Target: ATP-binding cassette domain-containing protein from Flavobacteriales

Target sequence: MLEIKNLQVEFRNQKVLNGVDLSLKQGSIIGILGKNGAGKTTLFDTLYQNNSFSGNINWQGKSLKRSLVSYLETENYFYPYITGQEYLSYFSGQNESDVKEVTEKFHLPLEKYVQYYSSGMKKKLALIGMLMLDKPVNILDEPFNGVDFEGVHILYDIIKQLKSENKVVIISSHIIETLFHTCDKIAVLKNGRIEKIYEKEEFNGLNTLKF

Starting nanobody, numbered sequentially: QVQLVESGGGLVQAGGSLRLSCAASGNISRAFGYGWYRQTPGSQRELVATILLRSNREAGNTNYVDSVKGRFTISGDNAKNTVYLQMSSLKPEDTAVYYCNLQQPKPFSTSPEDYWGQGTQVTVSS

Folding the sequences together gives this model.
Amino acid sequence: MLEIKNLQVEFRNQKVLNGVDLSLKQGSIIGILGKNGAGKTTLFDTLYQNNSFSGNINWQGKSLKRSLVSYLETENYFYPYITGQEYLSYFSGQNESDVKEVTEKFHLPLEKYVQYYSSGMKKKLALIGMLMLDKPVNILDEPFNGVDFEGVHILYDIIKQLKSENKVVIISSHIIETLFHTCDKIAVLKNGRIEKIYEKEEFNGLNTLKF
Amino acid sequence: QVQLVESGGGLVQAGGSLRLSCAASGNISRAFGYGWYRQTPGSQRELVATILLRSNREAGNTNYVDSVKGRFTISGDNAKNTVYLQMSSLKPEDTAVYYCNLQQPKPFSTSPEDYWGQGTQVTVSS
């Protein structure tokens, strides 16, 4: 159980998160939907412990530790002249057999320098590194952005497998169909608060919202 | 907390040599590698050379931009957490502030973070 209670975050006297409440059971996938500036990235950065905050973020009744969280950010940057294989070697030693299968499905040119990868290829590589961390709380910020059609379907399978492994998955996407396909619930973030949580049977009501 | 301190800059005549040093402190056990960058006023910081800490490529673990190949050599002393840039056959166009960089994953993440030194001035007179 991940529990977020009255989470508040302020920068330069401006509140960006203004009382976020959210509870997630293990094996749940939640989408976070909101306009730019609604606080999505701040929420994710705060769950990863990059920001000071007030309120509570608890995992299994205790304060959430960064060591329990993996975080795939929107932009993925890599050291110059590092190959895909060299990058992954920094994360090897956990779930290597499962990760090899995903790596082969993505058809990444691991022998080539990552600086020459497309943005979608870079995101696929970063996702593989994240899976090697094998954390119980997984944050995916725009994981579908820049990913080709085949890669999107592989991502769907990965996210569903994380759920089957009793992990918590928190996803943002500006492509609402990807949230409909993957999420158990969708939370709408507005003005630094969760405005409404849509259950799966209510997702059709999201088609009328303007984002 | 990683900190980088450069030294070894100064004034040198064209054709001369300098050796820059960068001492790293803090936990760098997960670092991808070091880089040397340079910047002139009004320009963006540009890469000069890299050295990867964990690489087994046959071509070696160093890379250089074309403008310095054969003149500059990057090397490391892992026991001292120090990286060097040996510069020879210096040209006036090598005049810049030289910055040491180290990049590693954020703790428990695949997202990178960069660490930069304060820079050291290299001035090559004609």

All structures and binding outcomes below were predicted from models of the complex, not measured.

## Variant 1: positions 32 and 54

With F32->V in CDR1 and R54->K in CDR2, the nanobody ranked far worse than the starting design, which served as the reference. F32 had rested against the target's Y79, I82, Y87, Y90 and F91, while R54 had lain against target Y90 and hydrogen-bonded to the backbone of S89. Valine may have covered too little of this largely aromatic patch, but the variant could not be placed reliably on the target, and neither change could be singled out.

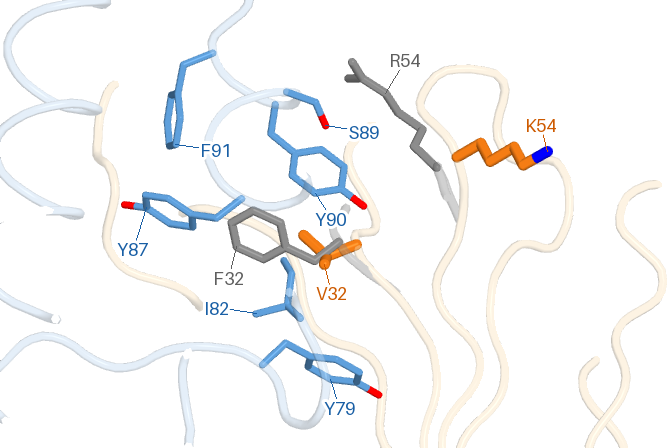
F32->V and R54->K by target Y79, Y87, S89 and Y90, with old side chains gray, new ones orange and target residues blue. Each close-up shows one of several predicted models, with close polar atoms joined by dashes; the text follows the consensus of the predictions, so the two can differ.

## Variant 2: positions 52 and 108

L52->V in CDR2 and F108->N in CDR3 were together predicted to be harmless, but brought no gain and were not kept. Valine preserved the leucine's contacts with target Y79 and I82 and also touched E86. F108 had leaned on target R66 and S67. Asparagine instead formed hydrogen bonds to K135 and the R66 backbone, and its own backbone paired with that of target Y71. An aromatic ring therefore seemed dispensable at 108.

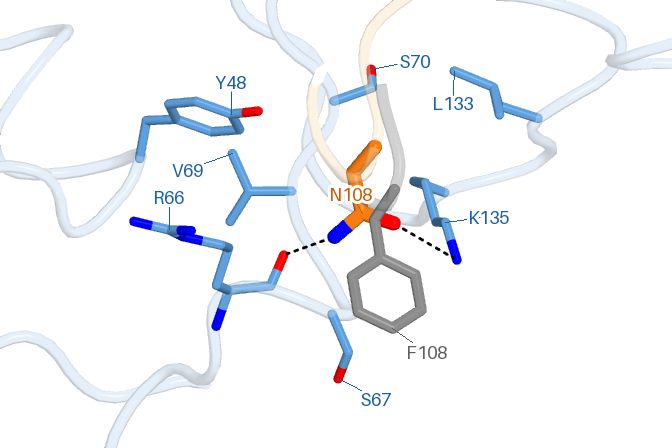
F108->N near target R66, S67 and K135.

## Variant 3: positions 35, 53 and 54

The combination of G35->P in CDR1 with L53->T and R54->Y in CDR2 underperformed the reference in silico. Proline touched target Y79, but the backbone hydrogen bond from G35 to that residue disappeared, as might be expected of a residue with no amide hydrogen. T53 lost the leucine's faint contact with target Y90. Y54 still lay against Y90, but bonded to the target backbone at E86 instead of S89. Any of these shifts could have contributed.

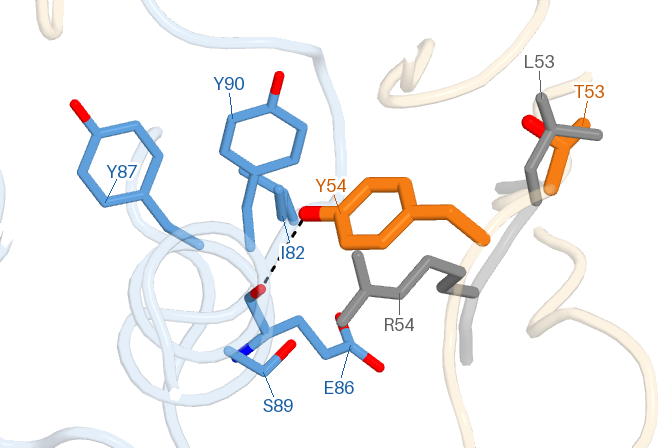
R54->Y and L53->T near target E86, S89 and Y90.

## Variant 4: positions 105 and 111

P105->M and S111->N, both in CDR3, were predicted to be helpful, and this variant became the reference. Methionine took over the proline's contact with target F91. S111 had hydrogen-bonded to target E73, and asparagine kept that bond while also reaching the backbone of E75 and Y77. Its longer amide side chain can both donate and accept hydrogen bonds, which plausibly suited this target loop, although the methionine may have shared in the gain.

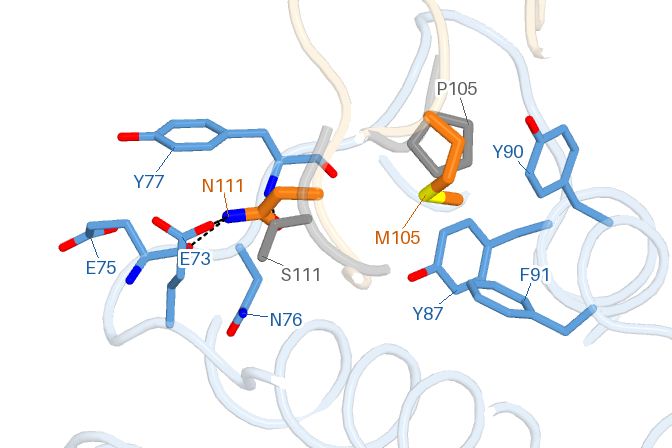
S111->N and P105->M beside target E73, E75, Y77 and F91.

## Variant 5: positions 52 and 111

Introducing L52->Q and N111->D made the design rank far worse than the reference. No dependable model of the complex emerged, so only the old contacts offered clues. Glutamine put a polar group where leucine had met target Y79. Aspartate removed the side-chain hydrogen-bond donor at 111 and would have brought a negative charge close to target E73 and E75.

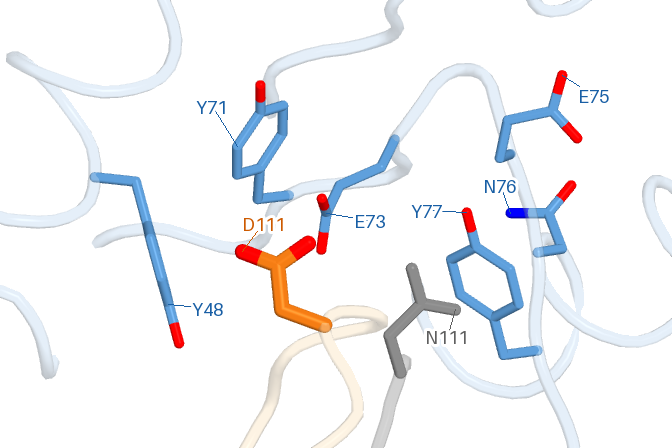
N111->D near target E73, E75 and Y77, with the variant overlaid on the earlier design's pose.

## Variant 6: positions 30, 54 and 107

R30->K in CDR1, R54->E in CDR2 and P107->I in CDR3 were jointly predicted to be very harmful. R30 had only grazed target Y90, and lysine made no lasting contact. E54 lost the arginine's hold on Y90 and added negative charge to a loop facing target E86. I107 kept the backbone hydrogen bond to target Y48, though giving up proline may have loosened CDR3 in a way the contacts did not reveal.

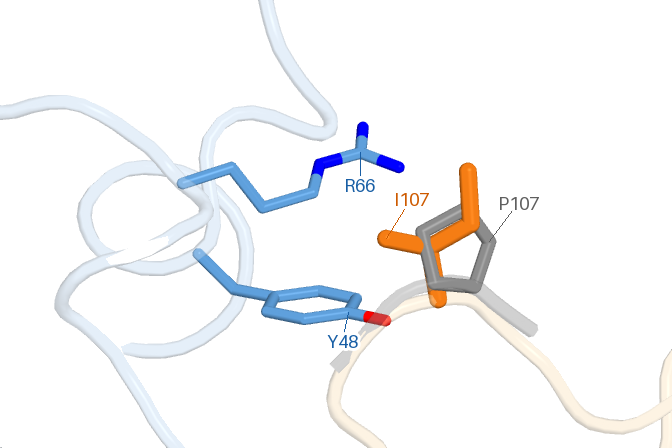
P107->I beside target Y48 and R66.

## Variant 7: positions 108 and 109

A variant carrying F108->G and S109->K in CDR3 outperformed the reference in silico and replaced it. Glycine gave up the ring's contacts with target R66, S67 and K135, and formed a backbone-to-backbone hydrogen bond with Y71. Where serine had touched only target Y48, lysine stretched along Y48, Y71 and E73 and made a salt bridge with E73, while binder K106 lost its own. Because the Y71 bond had appeared without a net gain in variant 2, it was probably not the whole explanation.

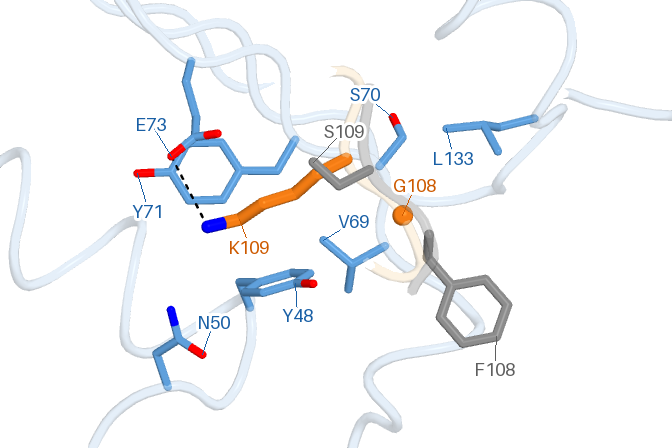
F108->G and S109->K near target Y48, Y71 and E73.

## Variant 8: positions 54 and 109

R54->K with K109->H ranked level with the reference, which was retained. K54 rested on target Y90 as arginine had. H109 preserved the contacts with target Y48, Y71 and E73, exchanging the salt bridge for a hydrogen bond, so a full positive charge appeared unnecessary there. The tolerance of K54 also cast suspicion on F32->V in variant 1, although the backgrounds differed.

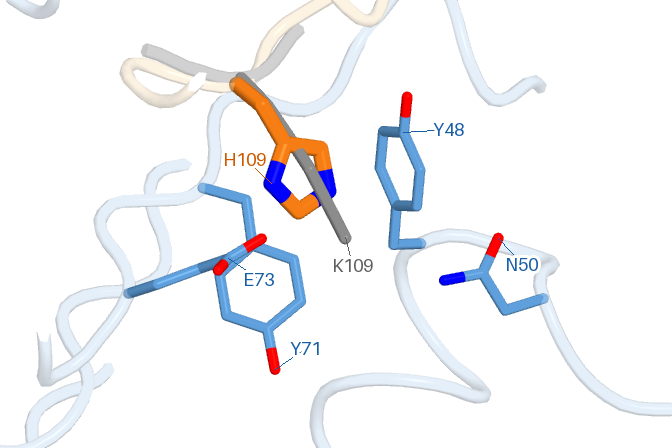
K109->H beside target Y48, Y71 and E73.

## Variant 9: positions 30 and 32

The CDR1 pair R30->N and F32->S was predicted to be harmful. Neither residue at 30 had a stable contact with the target. At 32, however, serine only brushed target Y79, whereas phenylalanine had covered Y79, I82, Y87 and Y90. The loss of this hydrophobic cover was the likelier cause.

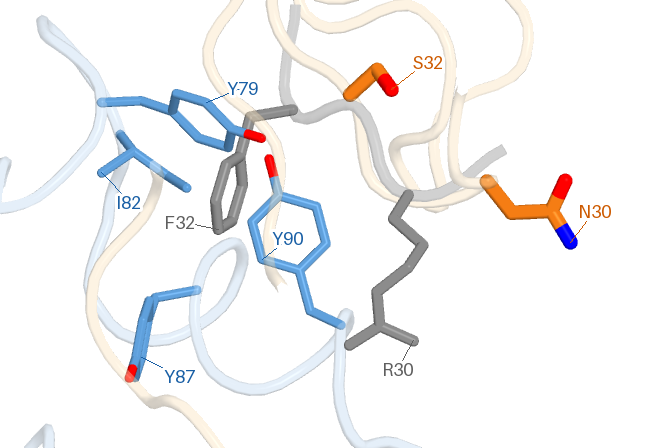
F32->S and R30->N near target Y79, I82, Y87 and Y90.

## Variant 10: positions 54 and 111

With R54->Y and N111->H, the design ranked worse than the reference. Tyrosine maintained the contact with target Y90. Histidine still bonded to target E73 and touched Y77, but lost the asparagine's hydrogen bonds to the E75 and Y77 backbone. The ring may have fitted this loop less well than the amide, though Y54, also present in variant 3, could not be cleared.

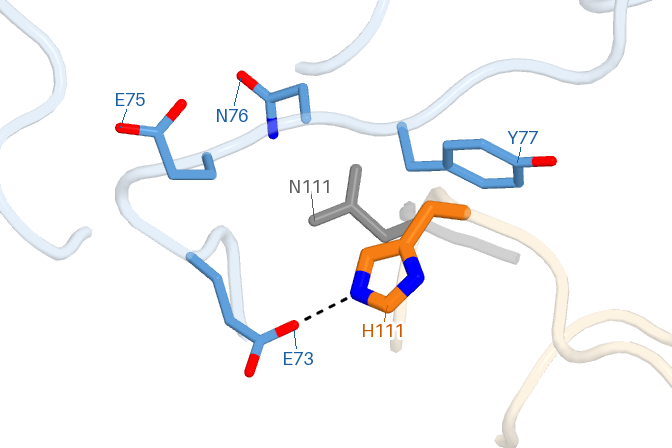
N111->H beside target E73, E75, N76 and Y77.

## Variant 11: positions 32, 103 and 106

F32->I in CDR1, combined with Q103->W and K106->R in CDR3, ranked better and became the reference. Isoleucine gave up target I82 and Y87 but held Y79 and Y90, with a backbone hydrogen bond to Y90. Q103 had touched only target Y79, whereas the broad tryptophan ring spanned F78, Y79 and P80. K106 had merely skimmed target Y48, and arginine formed a salt bridge with E73. The added hydrophobic contact and charge pairing were both plausible benefits, and isoleucine may simply have been tolerated.

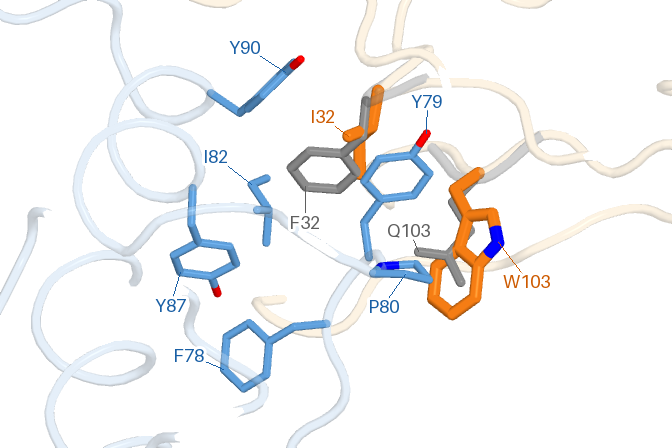
F32->I and Q103->W against target F78, Y79, P80 and Y90.

## Variant 12: positions 33, 54 and 112

G33->W in CDR1, R54->W in CDR2 and P112->I in CDR3 underperformed the reference by a wide margin in silico. W33 lay against target Y79 and I82, where glycine had hardly reached Y79, but neighboring binder I32 lost its contacts with Y79 and Y90. W54 touched target S89 and Y90 without the arginine's hydrogen bond to S89, and I112 met target Y77 as proline had. The added bulk may have displaced I32, costing more than it supplied.

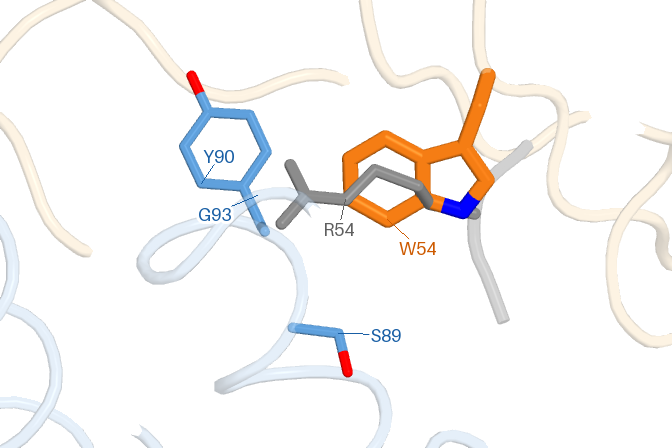
R54->W near target S89, Y90 and G93, with the old binder overlaid on the new pose.

## Variant 13: positions 33 and 52

Making G33->V and L52->F was predicted to be strongly harmful. V33 settled against target Y79, and binder I32 again lost Y79 and Y90. F52 kept target E86 but traded the leucine's contacts with Y79 and I82 for Y90. Both replacements of G33 had thus coincided with the same losses at I32, suggesting little room for a side chain at 33, although neither was tested alone.

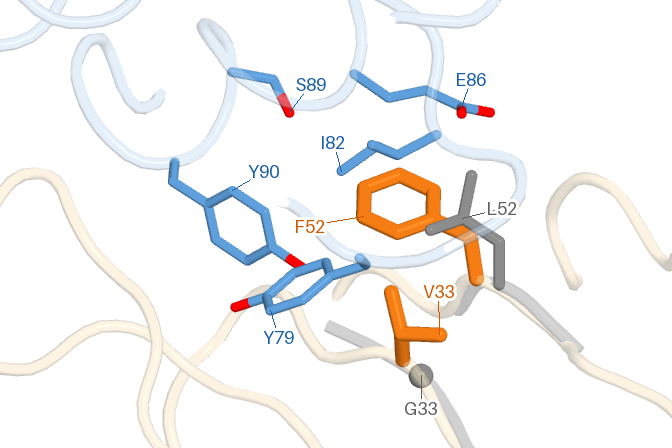
L52->F and G33->V near target Y79, I82, E86 and Y90.

## Variant 14: positions 52, 54 and 57

The CDR2 changes L52->E, R54->K and R57->K together ranked worse than the reference. Glutamate abandoned the leucine's hydrophobic contacts and sat close to the like-charged target E86. Neither lysine engaged the target consistently, so the bond from R54 to target S89 was lost, as were the salt bridge from R57 to E86 and its hydrogen bond to Y113. Retaining the positive charges was evidently not enough, perhaps because repulsion at 52 disturbed the loop.

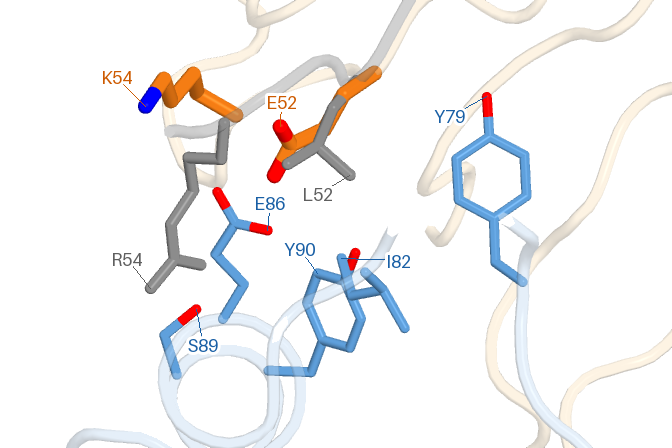
L52->E and R54->K near target Y79, I82, E86 and S89.

## Variant 15: positions 57 and 111

R57->D and N111->F left the design far behind the reference in silico. Aspartate lost the arginine's links to target E86 and Y113, and its charge would be expected to repel E86. F111 touched a broad area, including target L72, E73, Y77, F78 and A126, but its ring could not replace the asparagine's hydrogen bonds. The wider contact apparently did not offset the polar interactions lost at the two sites.

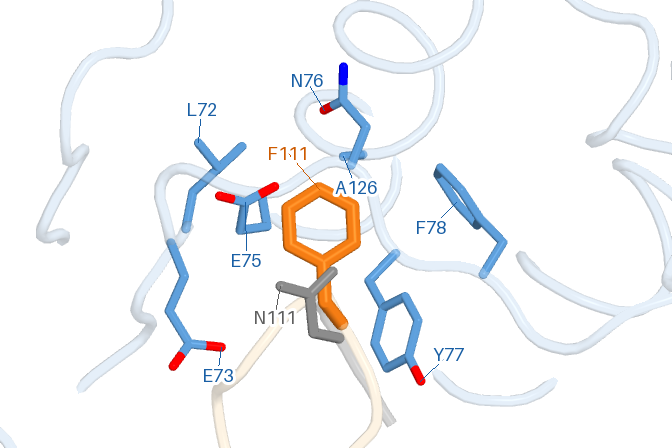
N111->F among target L72, E73, E75, N76, Y77, F78 and A126.

## The final design and the target's preferences

Variant 11 was the best overall. It ranked far better than the start and had a confidently modeled interface, carrying F32->I, Q103->W, P105->M, K106->R, F108->G, S109->K and S111->N.

Final sequence: QVQLVESGGGLVQAGGSLRLSCAASGNISRAIGYGWYRQTPGSQRELVATILLRSNREAGNTNYVDSVKGRFTISGDNAKNTVYLQMSSLKPEDTAVYYCNLWQMRPGKTNPEDYWGQGTQVTVSS

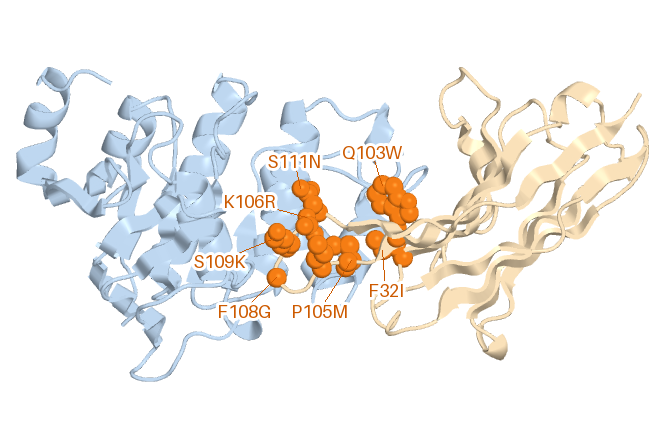
The whole final complex, with the target pale blue, the binder pale orange and side chains that differ from the start as orange spheres.

Because changes came in groups, the preferences at single positions remained inferences. Over the target's aromatic surface, formed by F78, Y79, Y90 and F91, the predictions favored hydrophobic binder residues: isoleucine or phenylalanine at 32, leucine or valine at 52, tryptophan at 103 and methionine at 105.

Around the target's acidic residues, they favored positive charges and hydrogen-bond donors. Binder R57 paired with E86, while R106 and K109 paired with E73, and histidine also served at 109. Asparagine at 111 bonded to both E73 and the nearby target backbone. Glycine at 108 allowed backbone pairing with target Y71, and arginine or lysine suited 54, beside target S89 and Y90.

The predictions disfavored designs with acidic residues at binder positions 52, 54, 57 or 111, aromatic rings at 52, 54 or 111, a residue as small as valine or serine at 32, or a replacement for glycine at 33 or 35.